# Designing a minibinder for a Paracoccaceae N-acetyltransferase

Target N-acetyltransferase: MGQASGIWLQTARLRLRPLSLGDEAGVLAGLNDPEIASWLATTPYPYPAAHFRDYVATAPEGETFAIHDAEGFVGLIGGGAELGFWIARKAQGRGYAVEAAVGLLHAVFEFYPGPVTSGYFVGNAPSARVLHKLGFAELGQSQKFCRPLGQDMAHVDMILPRAAFLGLHPRAPLPG

Starting binder: QSSDSPAFLVLTDKDGKKYFVDLSDFSGNPEEKAEAFQKSFSGLFKKFGYKAKLIKNKEEFLKLYKEYKKKHPEHYDQ

The predicted pose of the binder on its target:
């Protein structure tokens, strides 16, 4: 059933909605950009259209979200118990990852007591800054397979308790 | 469809613990908001066995929240 709005979750500048086939062009452009793909763990590189279509057909609804601003697709965010994200190169540097994650995590922490896990490959300073701004604490380093590079790489594993997140990003009371 | 309609969920997990969710940031009428939320987190719903009750009135929602929190303070950070 199609909803008339098409918007699932709204932040100040962004709309997060379940990933769909309509997001193909943005996803292919992002995941075939080596500056994005080389920091991701699980996606193939090159990233083929057939892989995207299979992923949409087989992935659980609601655990991967397309991020849109007023001009269109700007990235992906996935989250339940584990947070992952990337922002399209043209949209980077605008605070979108933090804004999208704050919106998603407020929704998640209303019914999931935590903790949420995440992490970044060593050298990925932009992701490190985003995760620290969200309140993630470092658990330590591990070796994690980076599928786009075809090798194990050093990875900082991180954890976010609900209380830590809400301490940095309190939910404003509803008016009235 | 207006996004101004209030909508809230009271979720009960398989162990009977309750969670109080505000759907104000979602689009649609209250039923659409509740459906979209449940579909969007279907993996967590299956894992924890949540059963959802839609509440359309903010005062009723807050009353249920306060009553539950009073009876079960160990379920919340205080």
């Amino acid at each position: 059933m199609g909803q008339a709005s098409g918007i699932w979750l709204q932040t100040a500048r962004l709309r997060l909605r379940p990933l769909s086939l309509g997001d193909e062009a943005g996803v292919l452009a992002g995941l075939n950009d080596p500056e994005i793909a080389s920091w991701l763990a699980t996606t193939p590189y090159p990233y083929p259209a057939a892989h995207f279509r299979d992923y949409v057909a087989t992935a659980p609804e609601g655990e991967t979200f397309a991020i849109h601003d007023a001009e269109g697709f700007v990235g992906l965010i996935g989250g339940g118990a584990e947070l992952g994200f990337w922002i399209a190169r043209k949209a980077q540097g605008r605070g979108y990852a933090v804004e999208a994650a704050v919106g998603l995590l407020h929704a998640v922490f209303e019914f999931y007591p935590g903790p949420v896990t995440s992490g970044y490959f060593v050298g990925n300073a932009p992701s490190a800054r985003v995760l620290h701004k969200l309140g993630f604490a470092e658990l330590g380093q591990s070796q994690k397979f980076c599928r786009p590079l075809g090798q194990d790489m050093a990875h900082v594993d991180m954890i976010l308790p609900r209380a830590a997140f809400l301490g940095l990003h309190p939910r404003a009371p509803l008016p009235g | 469809q207006s996004s101004d309609s209030p909508a809230f969920l009271v979720l009960t997990d398989k162990d009977g613990k309750k969670y109080f969710v505000d759907l104000s940031d979602f689009s649609g009428n209250p039923e659409e908001k509740a459906e979209a939320f449940q579909k969007s987190f279907s993996g967590l719903f299956k894992k924890f066995g949540y059963k959802a009750k839609l509440i359309k009135n903010k005062e009723e929602f807050l009353k249920l929240y306060k009553e539950y929190k009073k009876k079960h303070p160990e379920h919340y950070d205080q």

All structures and binding outcomes here are computed predictions, and none has been measured.

## Round 1

What does F26→Q + S27→E + F41→L do to the starting binder, the first parent? Loop residues F26 and S27 touch target I7–L9, while F41, in helix 1, meets a hydrophobic patch including target F65, L104 and F111.

Result: It is predicted to impair binding severely, leaving no reliable pose. Losing two aromatic rings may remove essential hydrophobic contact. The parent stays.

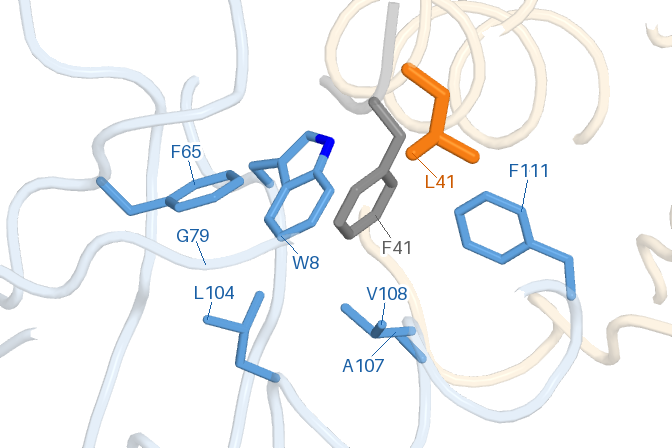
F41→L, overlaid on the parent's pose near target F65, L104 and F111, with the old side chain gray, the new orange and target residues blue. In every panel, a dashed line is a polar contact in that particular model; the text counts only contacts that most of the models share.

## Round 2

How does F20→L + E32→Q + L44→F fare? Binder F20 grazes target E110, E32 has no steady partner, and helix residue L44 contacts target G80, F111 and Y112.

Result: The set is predicted to be tolerated, without gain, so the parent stays. F44 additionally reaches target A81 and V108, suggesting room for a ring, but binder F45 loses target F111.

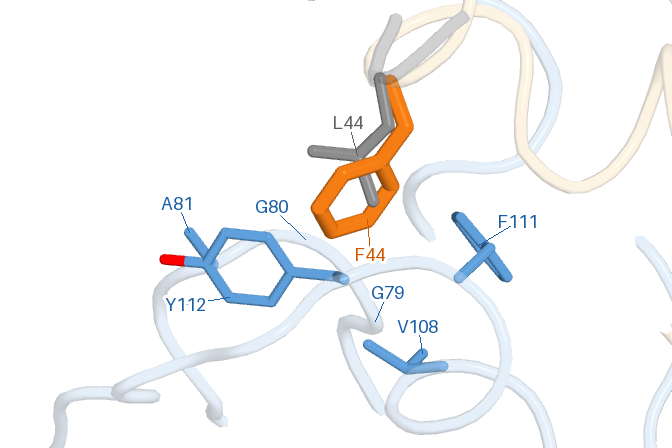
L44→F near target A81, V108 and F111.

## Round 3

What about V21→F + E32→D + L44→D? Binder V21, on strand 2, touches target E110, E32 is free, and L44 adjoins the target's F111 and Y112 rings.

Result: These are expected to hurt greatly, and the parent stays. No dependable pose emerges, perhaps because aspartate brings charge into a hydrophobic site.

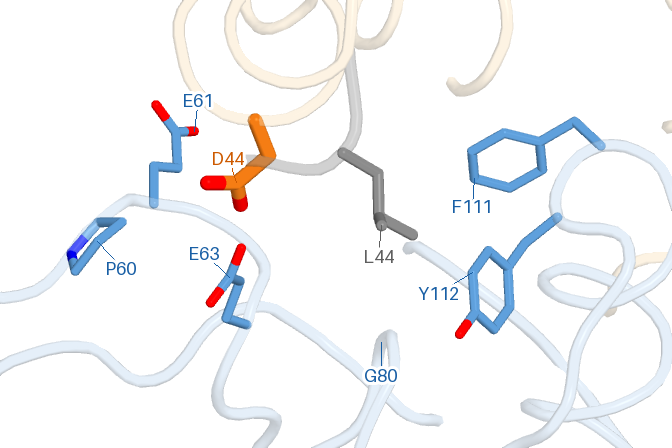
L44→D, overlaid on the parent's pose near target F111 and Y112.

## Round 4

What follows from F26→L + A36→F? Binder F26 touches target W8 and L9, while A36, in helix 1, makes no lasting contact.

Result: The pair is predicted to improve binding and becomes the parent. L26 keeps only target L9, but F36 reaches target I7, P18 and F65, and binder E32 gains I7. Covering that nonpolar surface plausibly helps, though neither substitution is tested alone.

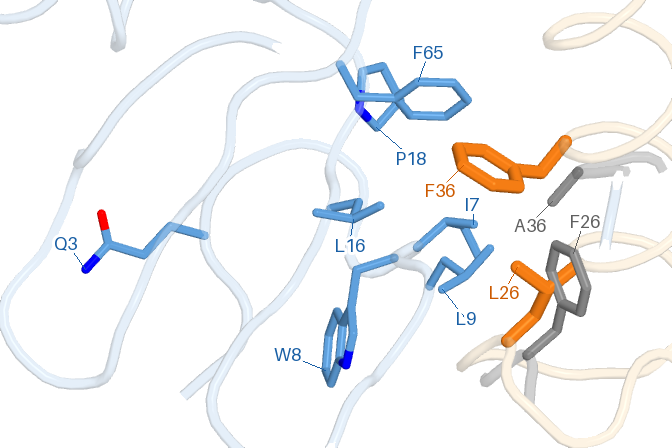
A36→F + F26→L near target I7, L9, P18 and F65.

## Round 5

How does Y19→G + S42→A + L62→V compare? Binder Y19 touches target F111, S42 hydrogen-bonds to target E61's backbone, and L62, in helix 2, meets target P175 and G176.

Result: The combination is predicted to be damaging and is dropped. G19 loses its contact, A42 touches E61 without the hydrogen bond, and V62 only brushes P175. Any of these losses could contribute.

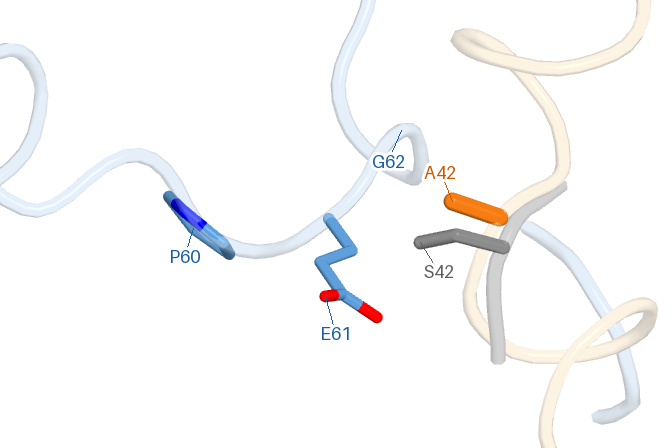
S42→A beside target E61.

## Round 6

What happens with F36→Y + L44→A? Binder F36 covers target I7, P18 and F65, and L44 sits against target F111 and Y112.

Result: Binding is predicted to be greatly impaired, with no trustworthy pose, so the parent stays. The added hydroxyl may suit nonpolar surroundings poorly, and alanine may leave a gap.

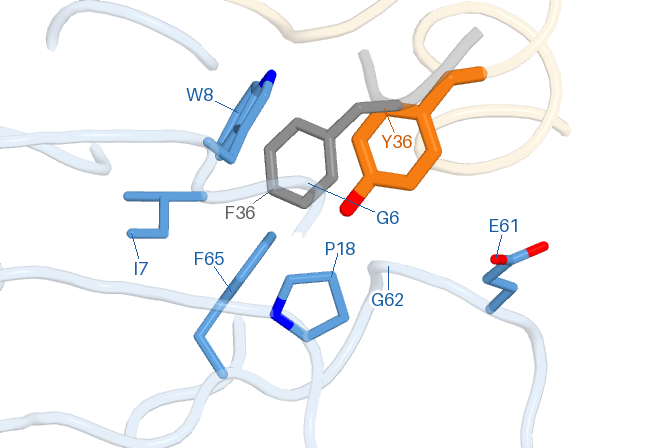
F36→Y near target I7, P18 and F65.

## Round 7

What does L11→W + F41→M + Y65→M do? Binder L11, on strand 1, touches target F111; F41 meets target L104, V108 and F111; binder Y65 contacts target L174.

Result: This is expected to hurt badly and is discarded. The pose becomes uncertain, possibly because tryptophan crowds F111 or flexible methionine replaces a flat ring poorly.

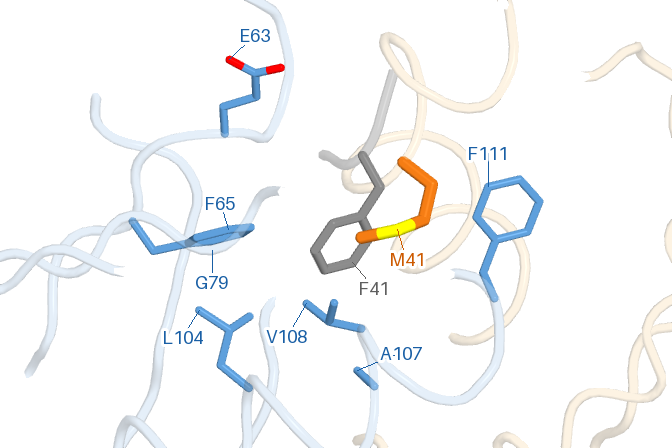
F41→M near target L104, V108 and F111.

## Round 8

And F41→V + K58→R? Binder F41 occupies the patch around target V108, while K58, in helix 2, touches target P175.

Result: The pair is predicted to be highly damaging, with no credible pose, and the parent stays. Since arginine preserves the charge, the smaller valine is the likelier cause, consistent with the other F41 replacements.

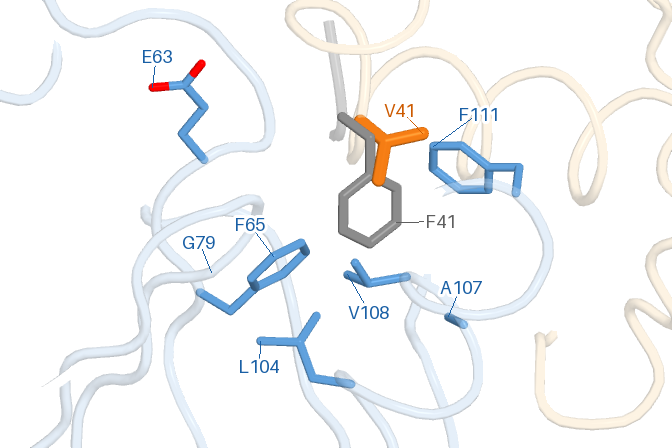
F41→V near target L104, V108 and F111.

## Round 9

How does S40→I + Y50→I + Y65→L fare? Binder S40 touches target F65, Y50 contacts target F111 and hydrogen-bonds to its backbone, and binder Y65 meets target L174.

Result: A large impairment of binding is predicted, and the parent stays. No convincing pose remains to separate possible crowding at position 40 from the loss of two tyrosines.

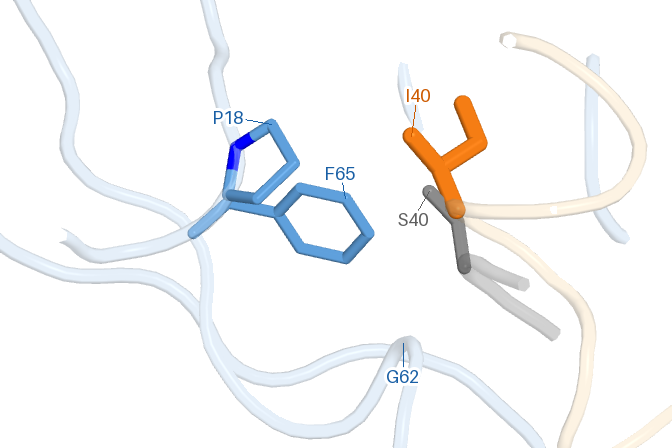
S40→I near target G62 and F65.

## Round 10

What comes of L26→F + N29→S + E74→D? All lie in binder loops, where L26 touches target L9 and the others have no regular partner.

Result: The set is predicted to be strongly advantageous and becomes the parent. The restored F26 still touches L9, S29 and D74 remain free, and binder E32 loosens from target I7. These contacts do not explain the gain.

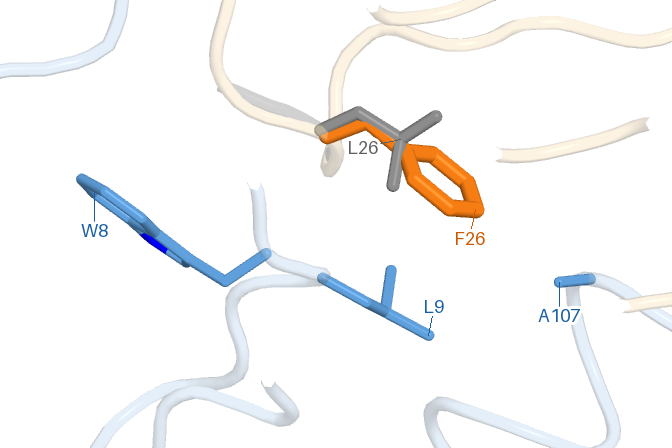
L26→F near target W8 and L9.

## Round 11

What about Y19→H + F36→I + Y76→R? Binder Y19 touches target F111, F36 now spans target I7, W8, P18 and F65, and Y76 is free.

Result: These are expected to hurt considerably and are dropped. H19 keeps its contact and R76 gains none, but I36 loses W8 and F65, suggesting insufficient reach. Binder D25 also loses its salt bridge to target R171.

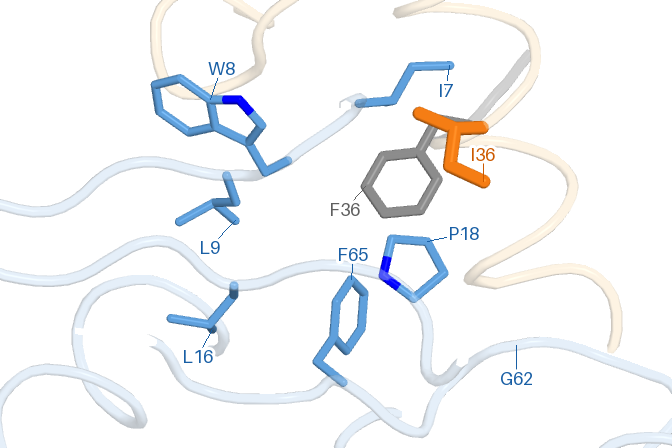
F36→I near target W8, P18 and F65.

## Round 12

What does F37→I + S40→I do to helix 1? Binder F37 contacts target F111, and S40 lies against target G62 and F65.

Result: It is predicted to impair binding sharply, so the parent stays. I37 keeps F111 and I40 adds a backbone hydrogen bond with target E63, while binder F41 trades target A107 for F65. Branched side chains may unsettle the helix despite the added contacts.

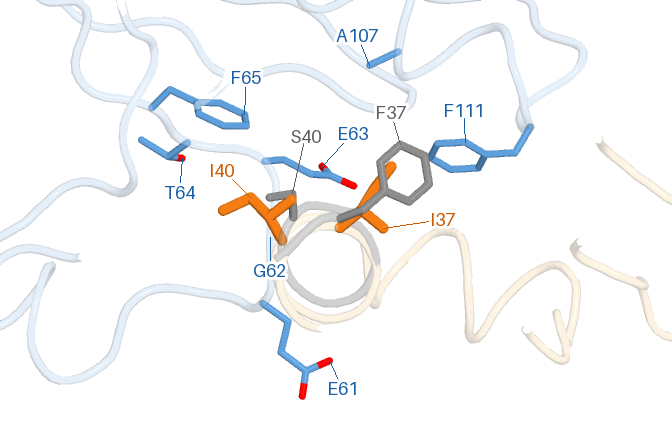
F37→I + S40→I near target E63, F65 and F111.

## Round 13

How does F20→Y + E32→L + F61→M compare? Binder F20 skims target E110 and L174, E32 grazes target I7, and F61 touches L174.

Result: Predicted binding is essentially unchanged, and the parent stays. Y20 and M61 both contact L174, and L32 settles against I7, suggesting that these peripheral positions allow some variety.

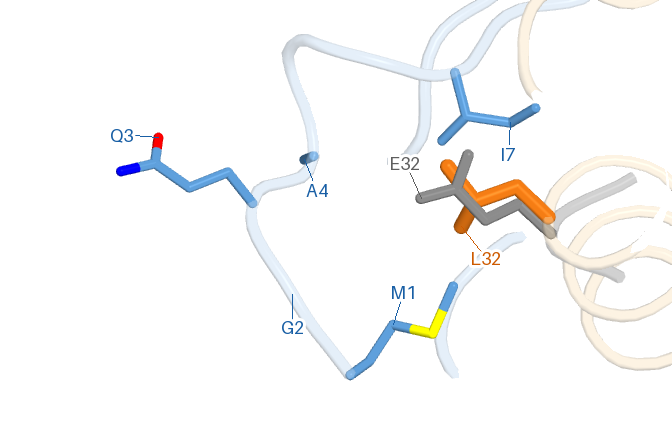
E32→L beside target I7.

## Round 14

What follows from V21→Y + S27→M + F36→L? Binder V21 touches target E110, S27 hydrogen-bonds to the backbone of target G6 and W8, and F36 covers the patch around target P18.

Result: The trio is predicted to be very damaging and is discarded. No pose is well supported; added bulk, lost serine hydrogen bonding or the missing ring could each matter.

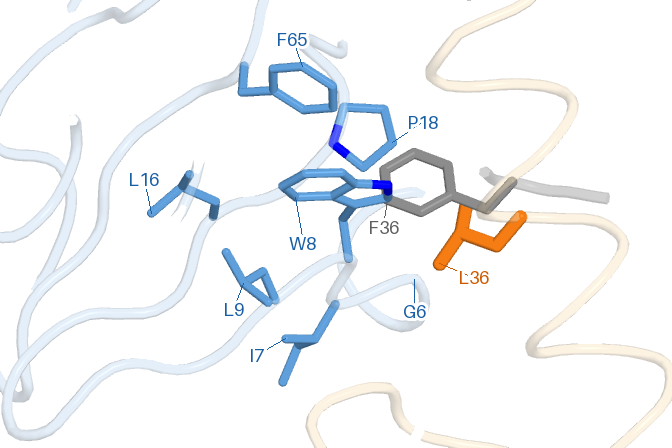
F36→L near target I7, W8, P18 and F65.

## Round 15

What happens with D25→L + Y65→H? Binder D25 forms a salt bridge with target R171 and a backbone hydrogen bond with target Q10; binder Y65 touches target L174.

Result: The pair is expected to hurt, so the parent stays. L25 keeps the backbone bond but cannot pair with arginine, and binder H65 and F61 both lose L174. Either loss is a plausible cause.

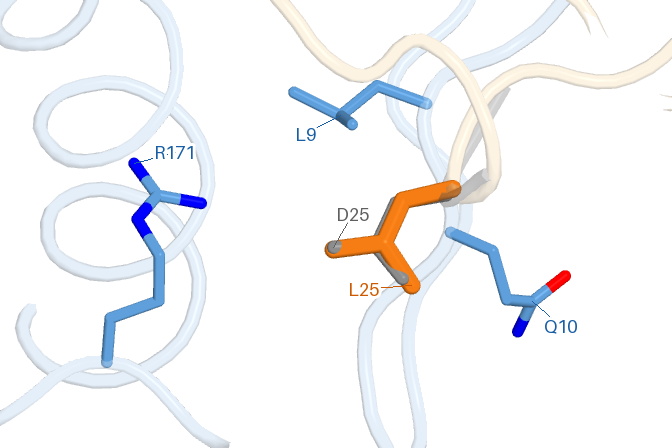
D25→L near target Q10 and R171.

## Round 16

How does Y19→F + A34→V + Y50→F fare? Both binder tyrosines touch target F111, Y50 also hydrogen-bonds to its backbone, and A34 is free.

Result: The changes are predicted to impair binding and are dropped. Both rings keep F111 and V34 gains nothing, but position 50 loses its hydrogen bond, suggesting that the hydroxyl matters. Binder F41 also loses target A107.

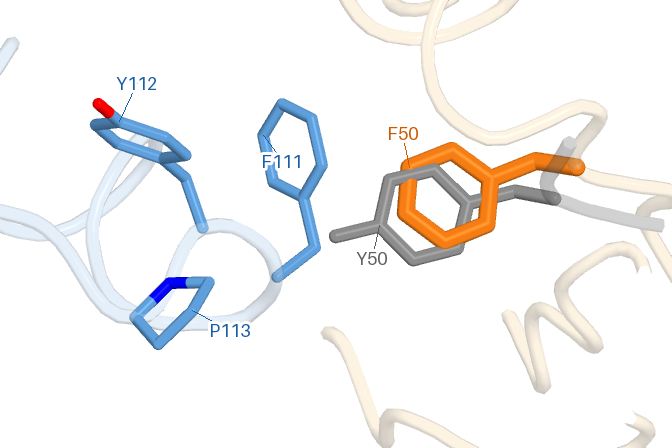
Y50→F beside target F111 and Y112.

## Round 17

What does F26→D + F61→Y do? Binder F26 contacts target L9, and F61 contacts target L174.

Result: It is expected to hurt substantially, and the parent stays. The binder shifts: D26 touches target I7 and hydrogen-bonds to target W8's backbone, Y61 disengages, and contacts with target Q10 and E110 break. Aspartate may pull the loop away from its hydrophobic partner.

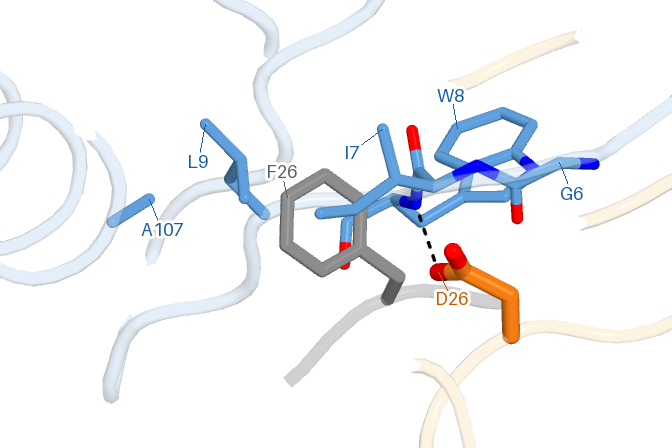
F26→D near target I7, W8 and L9.

## What the predictions favor

The best design comes from round 10 and carries A36→F + N29→S + E74→D, with predicted binding far better than at the start.

Final binder: QSSDSPAFLVLTDKDGKKYFVDLSDFSGSPEEKAEFFQKSFSGLFKKFGYKAKLIKNKEEFLKLYKEYKKKHPDHYDQ

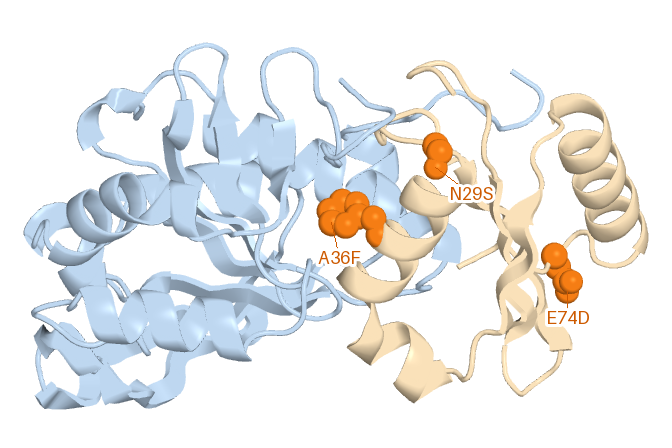
The final complex, with the target pale blue, the binder pale orange and side chains differing from the start as orange spheres.

Because substitutions come in groups, individual preferences are inferences. The predictions favor a hydrophobic cluster around target F111, formed by binder L11, Y19, F37, F41, L44, F45 and Y50. They favor phenylalanine at 41, leucine or phenylalanine at 44, and another phenylalanine at 36 to cover target I7, W8, P18 and F65.

Around that core, the binder does best with a hydrophobic residue at 26 against target L9, small side chains at 21 and 40, and Y65 against target L174. Its favored polar anchors are D25 for target R171, S27 for the G6 and W8 backbone, and Y50 for the F111 backbone.

The predictions argue against charge at binder positions 26 and 44, smaller replacements for F41 or L44, and removing those polar anchors.